The ribosomal silencing factor RsfS, from the Terrabacteria group, poses a problem of mixed chemistry. At the site considered here, aromatic and aliphatic side chains lie among acids, arginines and exposed backbone. A binder has to cover the oily parts while accommodating polar groups that would otherwise bond with water.

The target sequence is: MSATSQAIQTARIAAQAANSKIGHDIVAFDVSQQLAIADVFLIVSGNSEPQVGAIVDEIVAKIIEKEDARPIRREGEREQRWVLLDYGDVVVHVQHQEDRALYNLERLWKDCPQIDLQLN

The starting binder is this nanobody: EVQLVESGGGLVQAGGSLRLFCAASGFTFSRDIMAWLRQAPGKRREWVALINGGGNTNYAKSVKDRFTISRDNAKNTVSLQMNSLKPEDTAIYFCAKGDGYFSPHRLSWGQGTQVTVSS

Modelled complex:
Amino acid sequence: MSATSQAIQTARIAAQAANSKIGHDIVAFDVSQQLAIADVFLIVSGNSEPQVGAIVDEIVAKIIEKEDARPIRREGEREQRWVLLDYGDVVVHVQHQEDRALYNLERLWKDCPQIDLQLN
Amino acid sequence: EVQLVESGGGLVQAGGSLRLFCAASGFTFSRDIMAWLRQAPGKRREWVALINGGGNTNYAKSVKDRFTISRDNAKNTVSLQMNSLKPEDTAIYFCAKGDGYFSPHRLSWGQGTQVTVSS
């Protein structure tokens, strides 16, 4: 099975929102064959804590605007260094670039297909 | 109730090897990302190794190719094989569980086990 078209669309909305706030190293993986409860992991970097916060706010705002959806779960917003937004079938990690480089989280998902986020 | 119990720490000479174990209970072990973190005196806790439910791994650059994380889903255990140990590996090592997505904000961890590497 592959990620649903709805999950891919949600991930693309989130990625475009992150890009509009100058997020970088934006990648997404189809994790549907690895996990029963999620289709897409999206990972975004920001260059400072305030920028991480701005990226998160824009993602949340755009998904409300375009899909009338809110995260089931939000974590890490107090520190704004590694924020998780859980939309069920899409999970979004917004990381300060230092944590992105330190953890290199995408290596856990190296065997999963990447999703074309259409950010050009 | 989530319980994580680390063992296998001790004193070892530089260049030596040590194997840490973590016994886990109180959750659906096979699905969750498991981790080893460590904390040296005067430093903040840092991650060492991650392993997802499917067995994919990732390592901090400082331990890559020297340490190996593994899991046994039948026994609910996580191990850390540590080879070519250096004095800078001296720390308290913690076993941790994340959820299936891994979030540092929802880690459960144990009491830790001391590893001391003498020169």
């Amino acid at each position: 099975m592959s990620a649903t078209s709805q999950a891919i669309q949600t991930a693309r909305i989130a990625a475009q929102a992150a890009n509009s706030k100058i997020g970088h190293d934006i990648v997404a993986f189809d994790v549907s064959q690895q996990l029963a409860i999620a289709d897409v992991f999206l990972i975004v970097s920001g260059n400072s804590e305030p920028q991480v916060g701005a990226i998160v706010d824009e993602i949340v705002a755009k998904i409300i605007e375009k899909e009338d959806a809110r995260p089931i779960r939000r974590e890490g917003e107090r520190e704004q260094r590694w924020v998780l937004l859980d939309y069920g079938d899409v999970v979004v990690h917004v990381q300060h670039q230092e944590d992105r480089a330190l953890y290199n989280l995408e290596r856990l998902w190296k065997d999963c297909p990447q999703i074309d986020l259409q950010l050009n | 109730e989530v319980q994580l119990v680390e063992s296998g720490g001790g004193l070892v000479q530089a260049g030596g090897s040590l194997r840490l174990f973590c016994a886990a209970s109180g959750f659906t072990f096979s699905r969750d990302i498991m981790a080893w973190l460590r904390q040296a005196p005067g430093k903040r806790r840092e991650w060492v190794a991650l392993i997802n439910g499917g067995g994919n791994t990732n390592y901090a650059k400082s331990v890559k190719d020297r340490f190996t994380i593994s899991r046994d889903n039948a026994k609910n255990t996580v191990s850390l094989q540590m080879n070519s140990l250096k004095p800078e590996d001296t720390a308290i090592y913690f076993c941790a569980k994340g959820d299936g997505y891994f979030s540092p904000h929802r880690l459960s961890w144990g009491q830790g086990t001391q590893v001391t590497v003498s020169s």

Residues are numbered sequentially along each chain, not by an antibody scheme, and CDR1, CDR2 and CDR3 are the nanobody's binding loops. All structures and binding outcomes here are computed rather than measured in a laboratory. Each step edits the working design, the best one so far, and is judged against it.

## Step 1: Threonine at 104

Which way does binding move with threonine in place of the binder's Pro104? It is predicted to deteriorate. This CDR3 proline rests against Trp82, on a strand of the target, and the threonine variant cannot be placed on RsfS with confidence. Proline's ring restricts the backbone, so it may shape the loop as well as supply a contact. Pro104 stays.

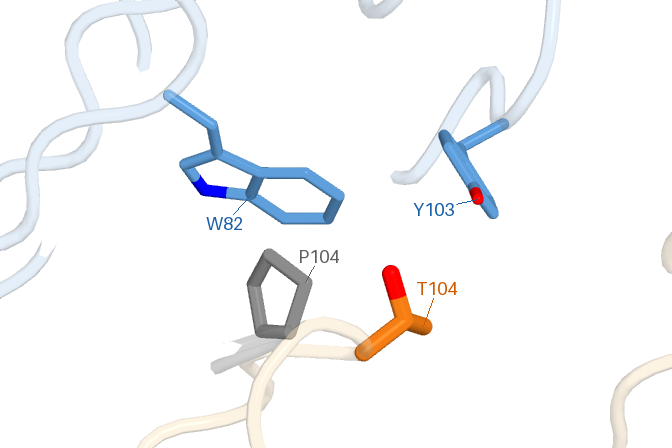
Threonine (orange) in place of Pro104 (gray), with the target's Trp82 and Tyr103 in blue. Each close-up shows one of several predicted models, with close polar atoms joined by dashes; the discussion ignores those that don't recur across predictions.

## Step 2: Isoleucine at 105

Can we put isoleucine in place of the binder's His105 without losing binding? No, predicted binding drops. The histidine lies against the target's Glu75 and Gly76 and hydrogen-bonds to the backbone of its Trp82. Isoleucine's side chain cannot make that bond, which may be why no reliable complex emerges. The edit is dropped.

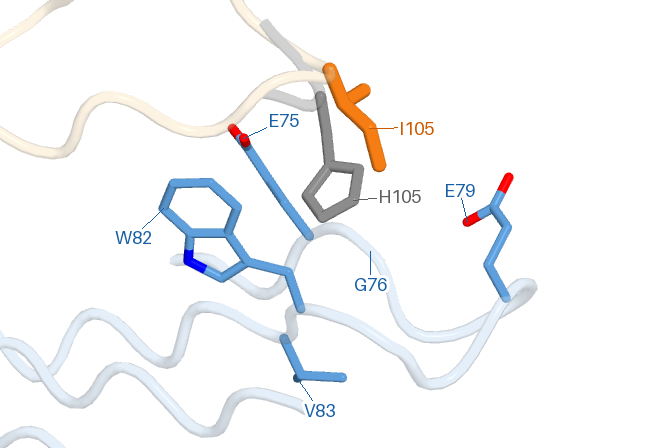
Isoleucine in place of His105, near the target's Glu75, Gly76 and Trp82.

## Step 3: Serine at 58, histidine at 103

Does affinity improve with serine in place of Asn58 and histidine in place of Ser103 in the binder? Yes, predicted affinity improves, and both edits enter the working design.

In CDR2, Ser58 keeps asparagine's hydrogen bonds to the backbone of the target's Tyr103 and Asn104, but gives up contact with its Arg107. In CDR3, Ser103 offers a hydrogen bond to the target's Glu75, whereas His103 fits against the target's Glu75, Trp82 and Leu84 and bonds to the Trp82 backbone. The binder's His105 loses its contacts, including its own bond to that backbone, so His103 appears to take over its role. Because the edits arrive together, neither can claim the gain alone.

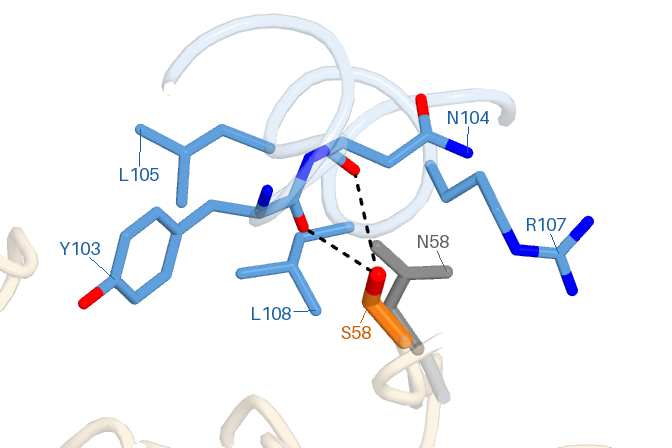
Serine in place of Asn58, with the target's Tyr103, Asn104 and Arg107.

## Step 4: Isoleucine at 50

Would isoleucine in place of Leu50 improve the working design? No, it is predicted to be a lateral change. Either isomer at this CDR2 position presses against the target's Leu108, suggesting that the contact tolerates different branching. The binder's Phe102 also gains contact with the target's Leu105, to no evident benefit. Leu50 remains.

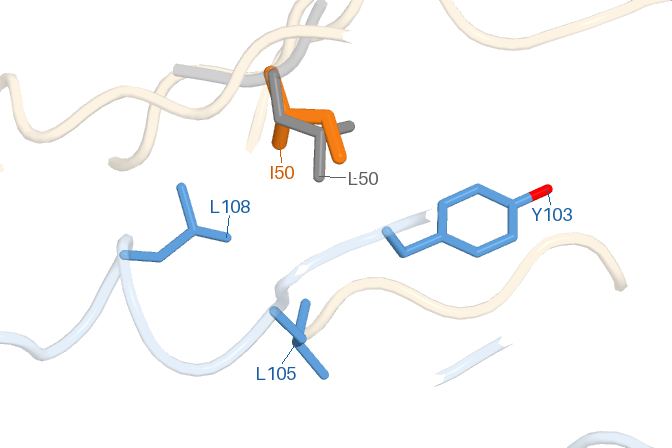
Isoleucine in place of Leu50, with the target's Tyr103, Leu105 and Leu108.

## Step 5: Phenylalanine at 59

Does phenylalanine in place of its Tyr59 make the binder less effective? No, it is modelled as about equally effective. The tyrosine only grazes the target's Leu102, and phenylalanine makes no lasting contact, so the missing hydroxyl probably has little to do at the interface. With nothing gained, Tyr59 stays.

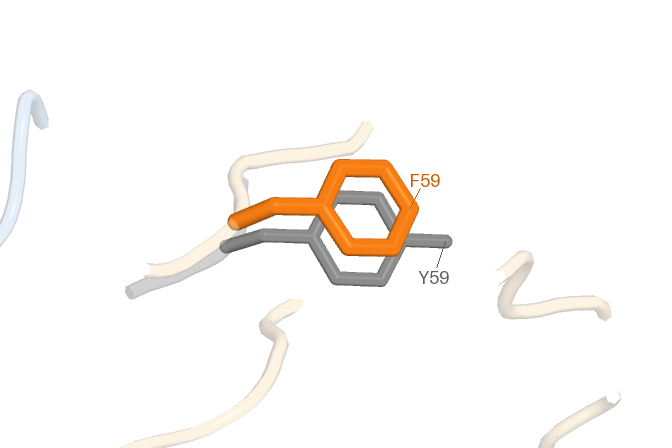
Phenylalanine in place of Tyr59, with no target residue close enough to be drawn.

## Step 6: Tyrosine at 58

Does tyrosine in place of the binder's Ser58 give RsfS a stronger partner? No, it is predicted to give a far weaker one. Serine bonds to the target's backbone at Tyr103 and Asn104, while the tyrosine variant finds no convincing way to dock. Both carry a hydroxyl, but tyrosine holds it beyond a rigid ring, probably too far out to make the same bonds. Ser58 is kept.

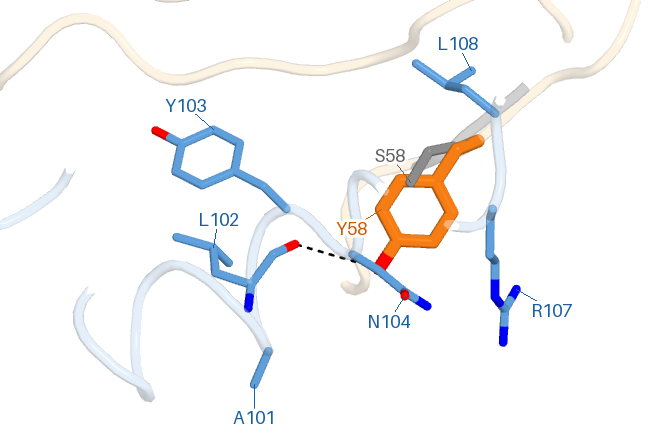
Tyrosine in place of Ser58, among the target's Leu102, Tyr103, Asn104 and Arg107.

## Step 7: Glutamate at 58

In which direction does glutamate in place of the binder's Ser58 shift binding? The predicted shift is downward. Glutamate touches the target's Asn104, but serine's backbone hydrogen bonds are gone. A charged carboxylate accepts hydrogen bonds and cannot donate them, so this stretch of backbone may need a donor. The working design is unchanged.

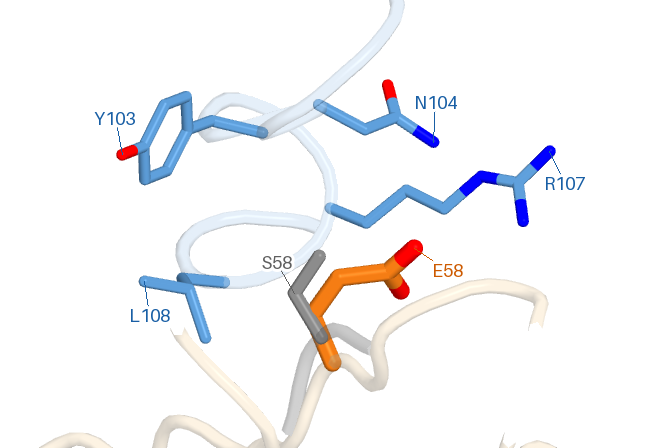
Glutamate in place of Ser58, beside the target's Tyr103, Asn104 and Arg107.

## Step 8: Methionine at 52

Can the binder take methionine in place of Asn52 without losing its grip? No, binding is expected to drop. This CDR2 asparagine bonds to the backbone of the target's Leu108 and leans on its Trp109, while methionine simply rests against Leu108.

The effects spread. The binder's Ile33, Trp47 and Asn56 lose their packing against the target's Trp109, Leu102 and Leu108, respectively, and the binder's Arg44 comes near the target's like-charged Arg81. A new hydrogen bond from the binder's Tyr101 to the target's Asp86 apparently cannot compensate. Asn52 stays.

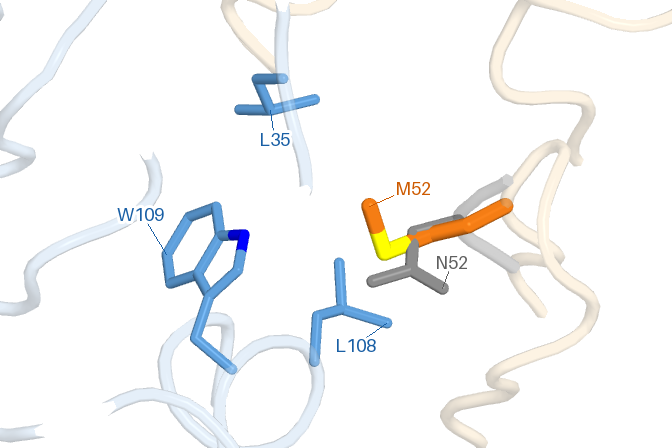
Methionine in place of Asn52, with the target's Leu35, Leu108 and Trp109.

## Step 9: Valine at 56, asparagine at 102

Do valine in place of Asn56 and asparagine in place of Phe102 raise the binder's affinity? No, predicted affinity falls sharply. Asn56 touches the target's Leu108 and hydrogen-bonds both to that residue's backbone and to the target's Asp111. The binder's Phe102 nestles against the target's Trp82 and Tyr103.

The edits remove a polar group from a polar setting and a ring from an aromatic one, and the variant has no dependable bound structure. Either loss could be responsible, and neither edit is kept.

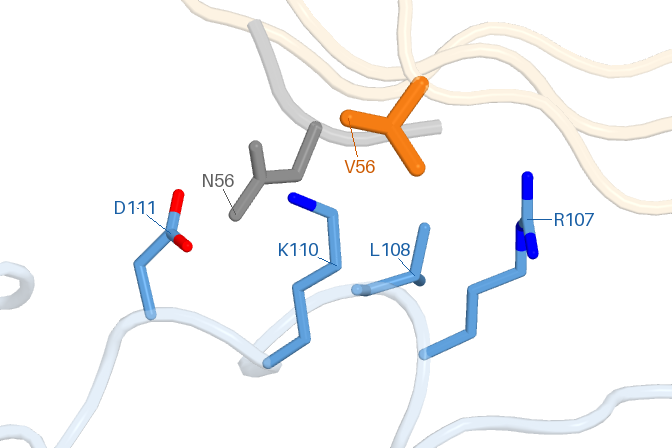
Valine in place of Asn56, near the target's Arg107, Leu108 and Asp111.

## Step 10: Glutamine at 58

Would switching to glutamine in place of the binder's Ser58 be an improvement? No, the predicted move is sideways. Glutamine keeps the backbone bond to the target's Tyr103, loses the one to Asn104, and adds packing and a hydrogen bond with the target's Arg107. Its amide can donate hydrogen bonds, which may explain why it is tolerated where the similarly sized glutamate is not. Ser58 remains.

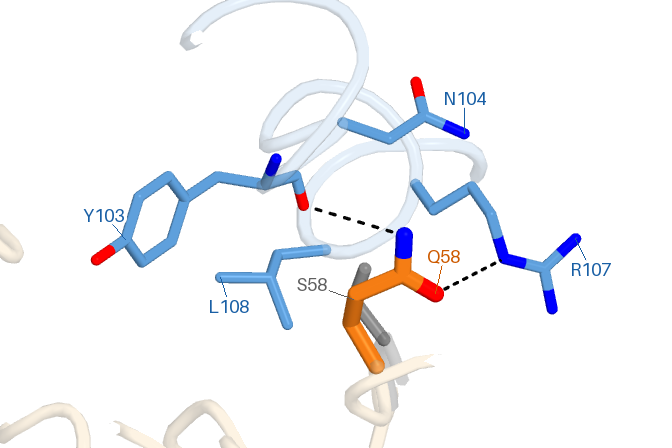
Glutamine in place of Ser58, with the target's Tyr103, Asn104 and Arg107.

## Step 11: Glutamine at 31, lysine at 106

Is the binder less effective with glutamine in place of Arg31 and lysine in place of Arg106? No, its computed binding is much the same. In CDR1, either residue at 31 merely brushes the target's Leu35 and Ala36. In CDR3, lysine preserves arginine's packing and salt bridge with the target's Glu75, and also stays close to the target's positive Arg73. The interface chemistry changes little, and neither edit is carried forward.

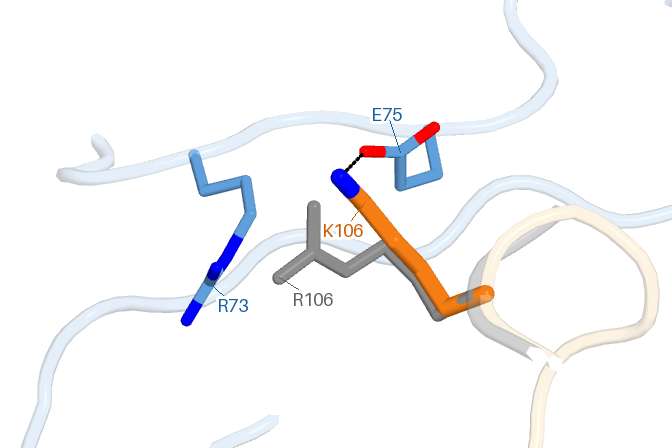
Lysine in place of Arg106, beside the target's Arg73 and Glu75.

## Step 12: Valine at 103

Does RsfS get a stronger partner with valine in place of the binder's His103? No, the prediction is a weaker one. Valine still reaches the target's Leu84, but loses histidine's contacts with Glu75 and Trp82, including the backbone hydrogen bond. It seems too short and too nonpolar for the job, even though the binder's Tyr101 gains contact with the target's Arg73. His103 stays.

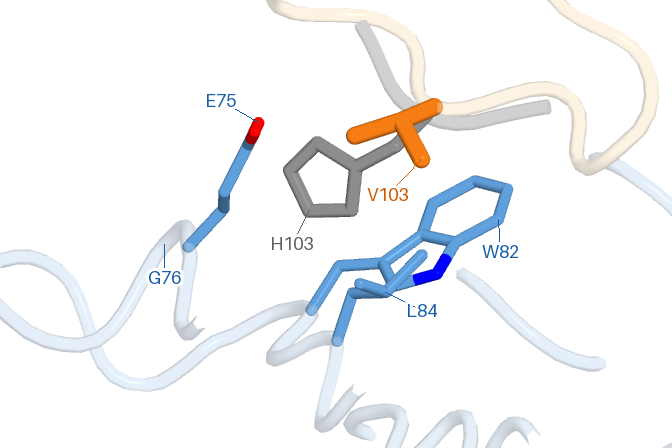
Valine in place of His103, with the target's Glu75, Trp82 and Leu84.

## Step 13: Tryptophan at 103

How does binding change with tryptophan in place of the binder's His103? It is computed to deteriorate. The larger ring covers the target's Glu75, Trp82 and Leu84 and extends to Val83, but the bond to the Trp82 backbone disappears. The binder's Asn52 also loses contact with the target's Trp109. Tryptophan has a ring NH, but presumably cannot aim it as histidine does. The edit is set aside.

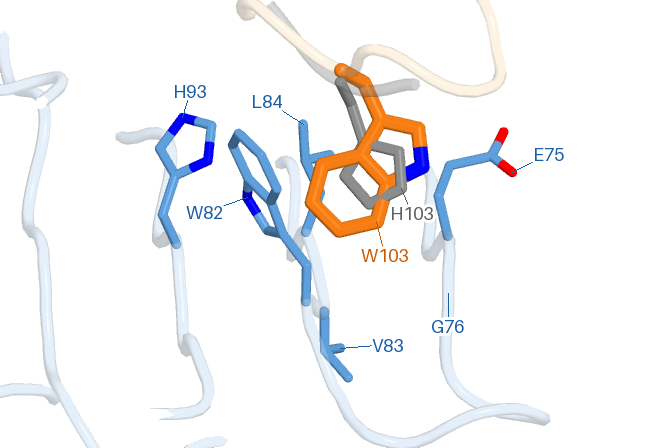
Tryptophan in place of His103, with the target's Glu75, Trp82, Val83 and Leu84.

## Step 14: Tyrosine at 106

Can tyrosine go in place of the binder's Arg106 at no cost to binding? No, binding is predicted to fall. Tyrosine lies against the target's Arg73 and Glu75, replacing the salt bridge to Glu75 with a hydrogen bond. It removes a like-charge pairing with Arg73, and the binder's Tyr101 and Phe102 gain contacts with the target's Arg73 and Leu105, respectively. The salt bridge seems worth more than all of that, and Arg106 is retained.

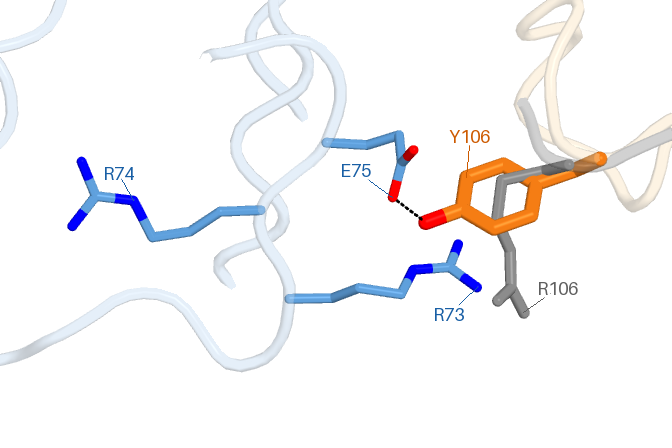
Tyrosine in place of Arg106, near the target's Arg73, Arg74 and Glu75.

## Step 15: Leucine at 103

Does leucine in place of the binder's His103 improve affinity? No, modelled affinity drops. Like valine, leucine keeps only the contact with the target's Leu84. The binder's Tyr101 picks up the target's Arg73, while the binder's Phe102 loses the target's Tyr103. Valine, tryptophan and leucine differ in size but all miss the bond to the target's Trp82 backbone, which points to that bond as histidine's advantage. His103 remains.

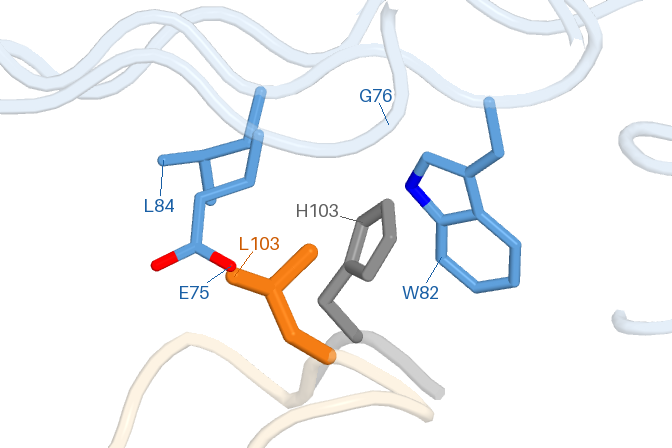
Leucine in place of His103, with the target's Glu75, Trp82 and Leu84.

## Step 16: Tyrosine at 52

Would the working design be better with tyrosine in place of Asn52? No, a large setback is predicted. Asparagine bonds to the target's Leu108 backbone and touches its Trp109, but with tyrosine the binder's placement becomes uncertain. Taken with the methionine result, this suggests a tight spot that suits a short hydrogen-bonding side chain. Asn52 is kept.

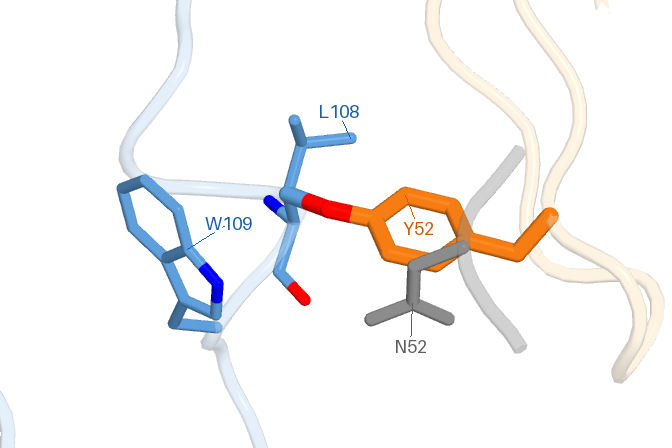
Tyrosine in place of Asn52, beside the target's Leu108 and Trp109.

## Step 17: Phenylalanine at 104

Does phenylalanine in place of its Pro104 leave the binder less effective? Yes, it is predicted to be far less effective. Proline sits against the target's Trp82, and although an aromatic ring could in principle do likewise, no trustworthy complex results. As with threonine, the loop may lose its shape, and the extra bulk may compound the damage. Pro104 stays.

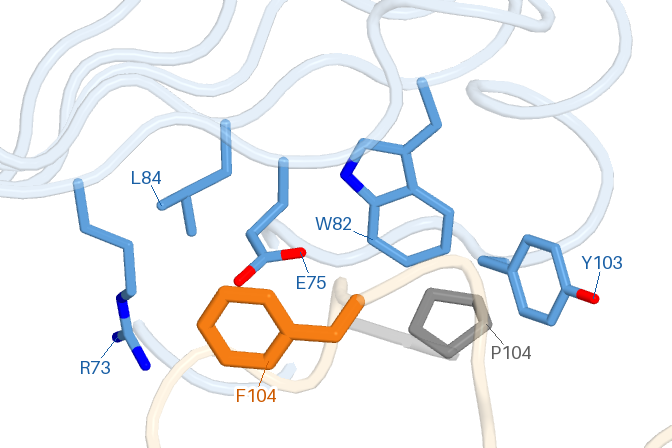
Phenylalanine in place of Pro104, among the target's Glu75, Trp82, Leu84 and Tyr103.

## Step 18: Aspartate at 31

Does aspartate in place of the binder's Arg31 make a stronger partner for RsfS? Yes, it is predicted to be stronger, and Asp31 joins the working design. Arginine only skims the target's Leu35 and Ala36, and aspartate only skims Leu35, so the contacts do not explain the gain. Reversing the charge could act at longer range, but that is conjecture.

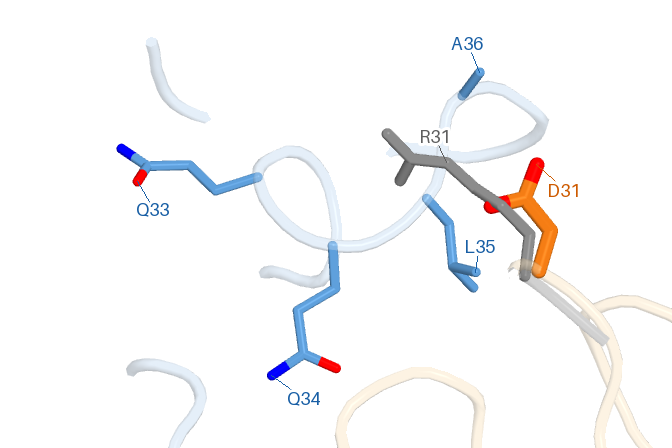
Aspartate in place of Arg31, near the target's Gln34, Leu35 and Ala36.

## Step 19: Tyrosine at 100

Which way does tyrosine in place of the binder's Gly100 move binding? Predicted binding improves, and the edit is kept. Glycine, with no side chain, makes only glancing contact with the target's Leu35, Ile37, Phe41 and Trp109. Tyrosine settles against the target's Leu35, Ile37, Ala38 and Phe41 and hydrogen-bonds to its Asp86, while the binder's Tyr101 gives up its contact with Ile37. A ring tipped with a hydroxyl appears well matched to an underfilled oily patch with an acid at its edge.

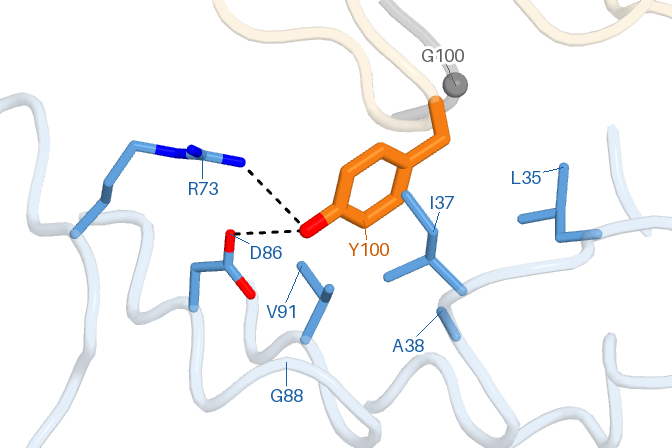
Tyrosine in place of Gly100, with the target's Leu35, Ile37, Ala38 and Asp86.

## What RsfS wants from a binder

The best design overall carries Asp31, Ser58, Tyr100 and His103. It is predicted to bind far better than the starting nanobody, and its interface is modelled with confidence.

Its sequence is: EVQLVESGGGLVQAGGSLRLFCAASGFTFSDDIMAWLRQAPGKRREWVALINGGGNTSYAKSVKDRFTISRDNAKNTVSLQMNSLKPEDTAIYFCAKGDYYFHPHRLSWGQGTQVTVSS

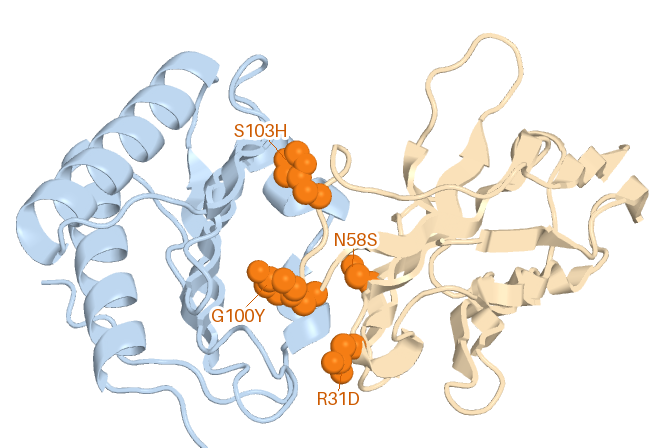
The final complex, with the target in pale blue, the binder in pale orange and the side chains that differ from the start as orange spheres.

The predictions favor a CDR3 rich in rings. The binder's Tyr100 covers the target's patch around Ile37, Tyr101 lies over the target's Phe41, Leu84 and Val91, and Phe102 meets its Trp82 and Tyr103. At binder position 103, they favor histidine, which combines packing with a backbone hydrogen bond. Proline is preferred at 104, and a positive side chain at 106 to pair with the target's Glu75.

In CDR2, they favor neutral polar side chains that bond to the target's backbone: asparagine at 52, probably asparagine at 56, and serine or glutamine at 58. Nearby, the binder's Ile33, Trp47 and Leu50 provide hydrophobic cover, with isoleucine also acceptable at 50. At the rim, position 59 tolerates phenylalanine, and aspartate is preferred to arginine at 31.

The predictions count against bulky rings at binder positions 52, 58 and 104, glutamate at 58, and giving up the salt bridge at 106. Most consistently, they count against trading a hydrogen bond to the target's backbone for a more hydrophobic side chain.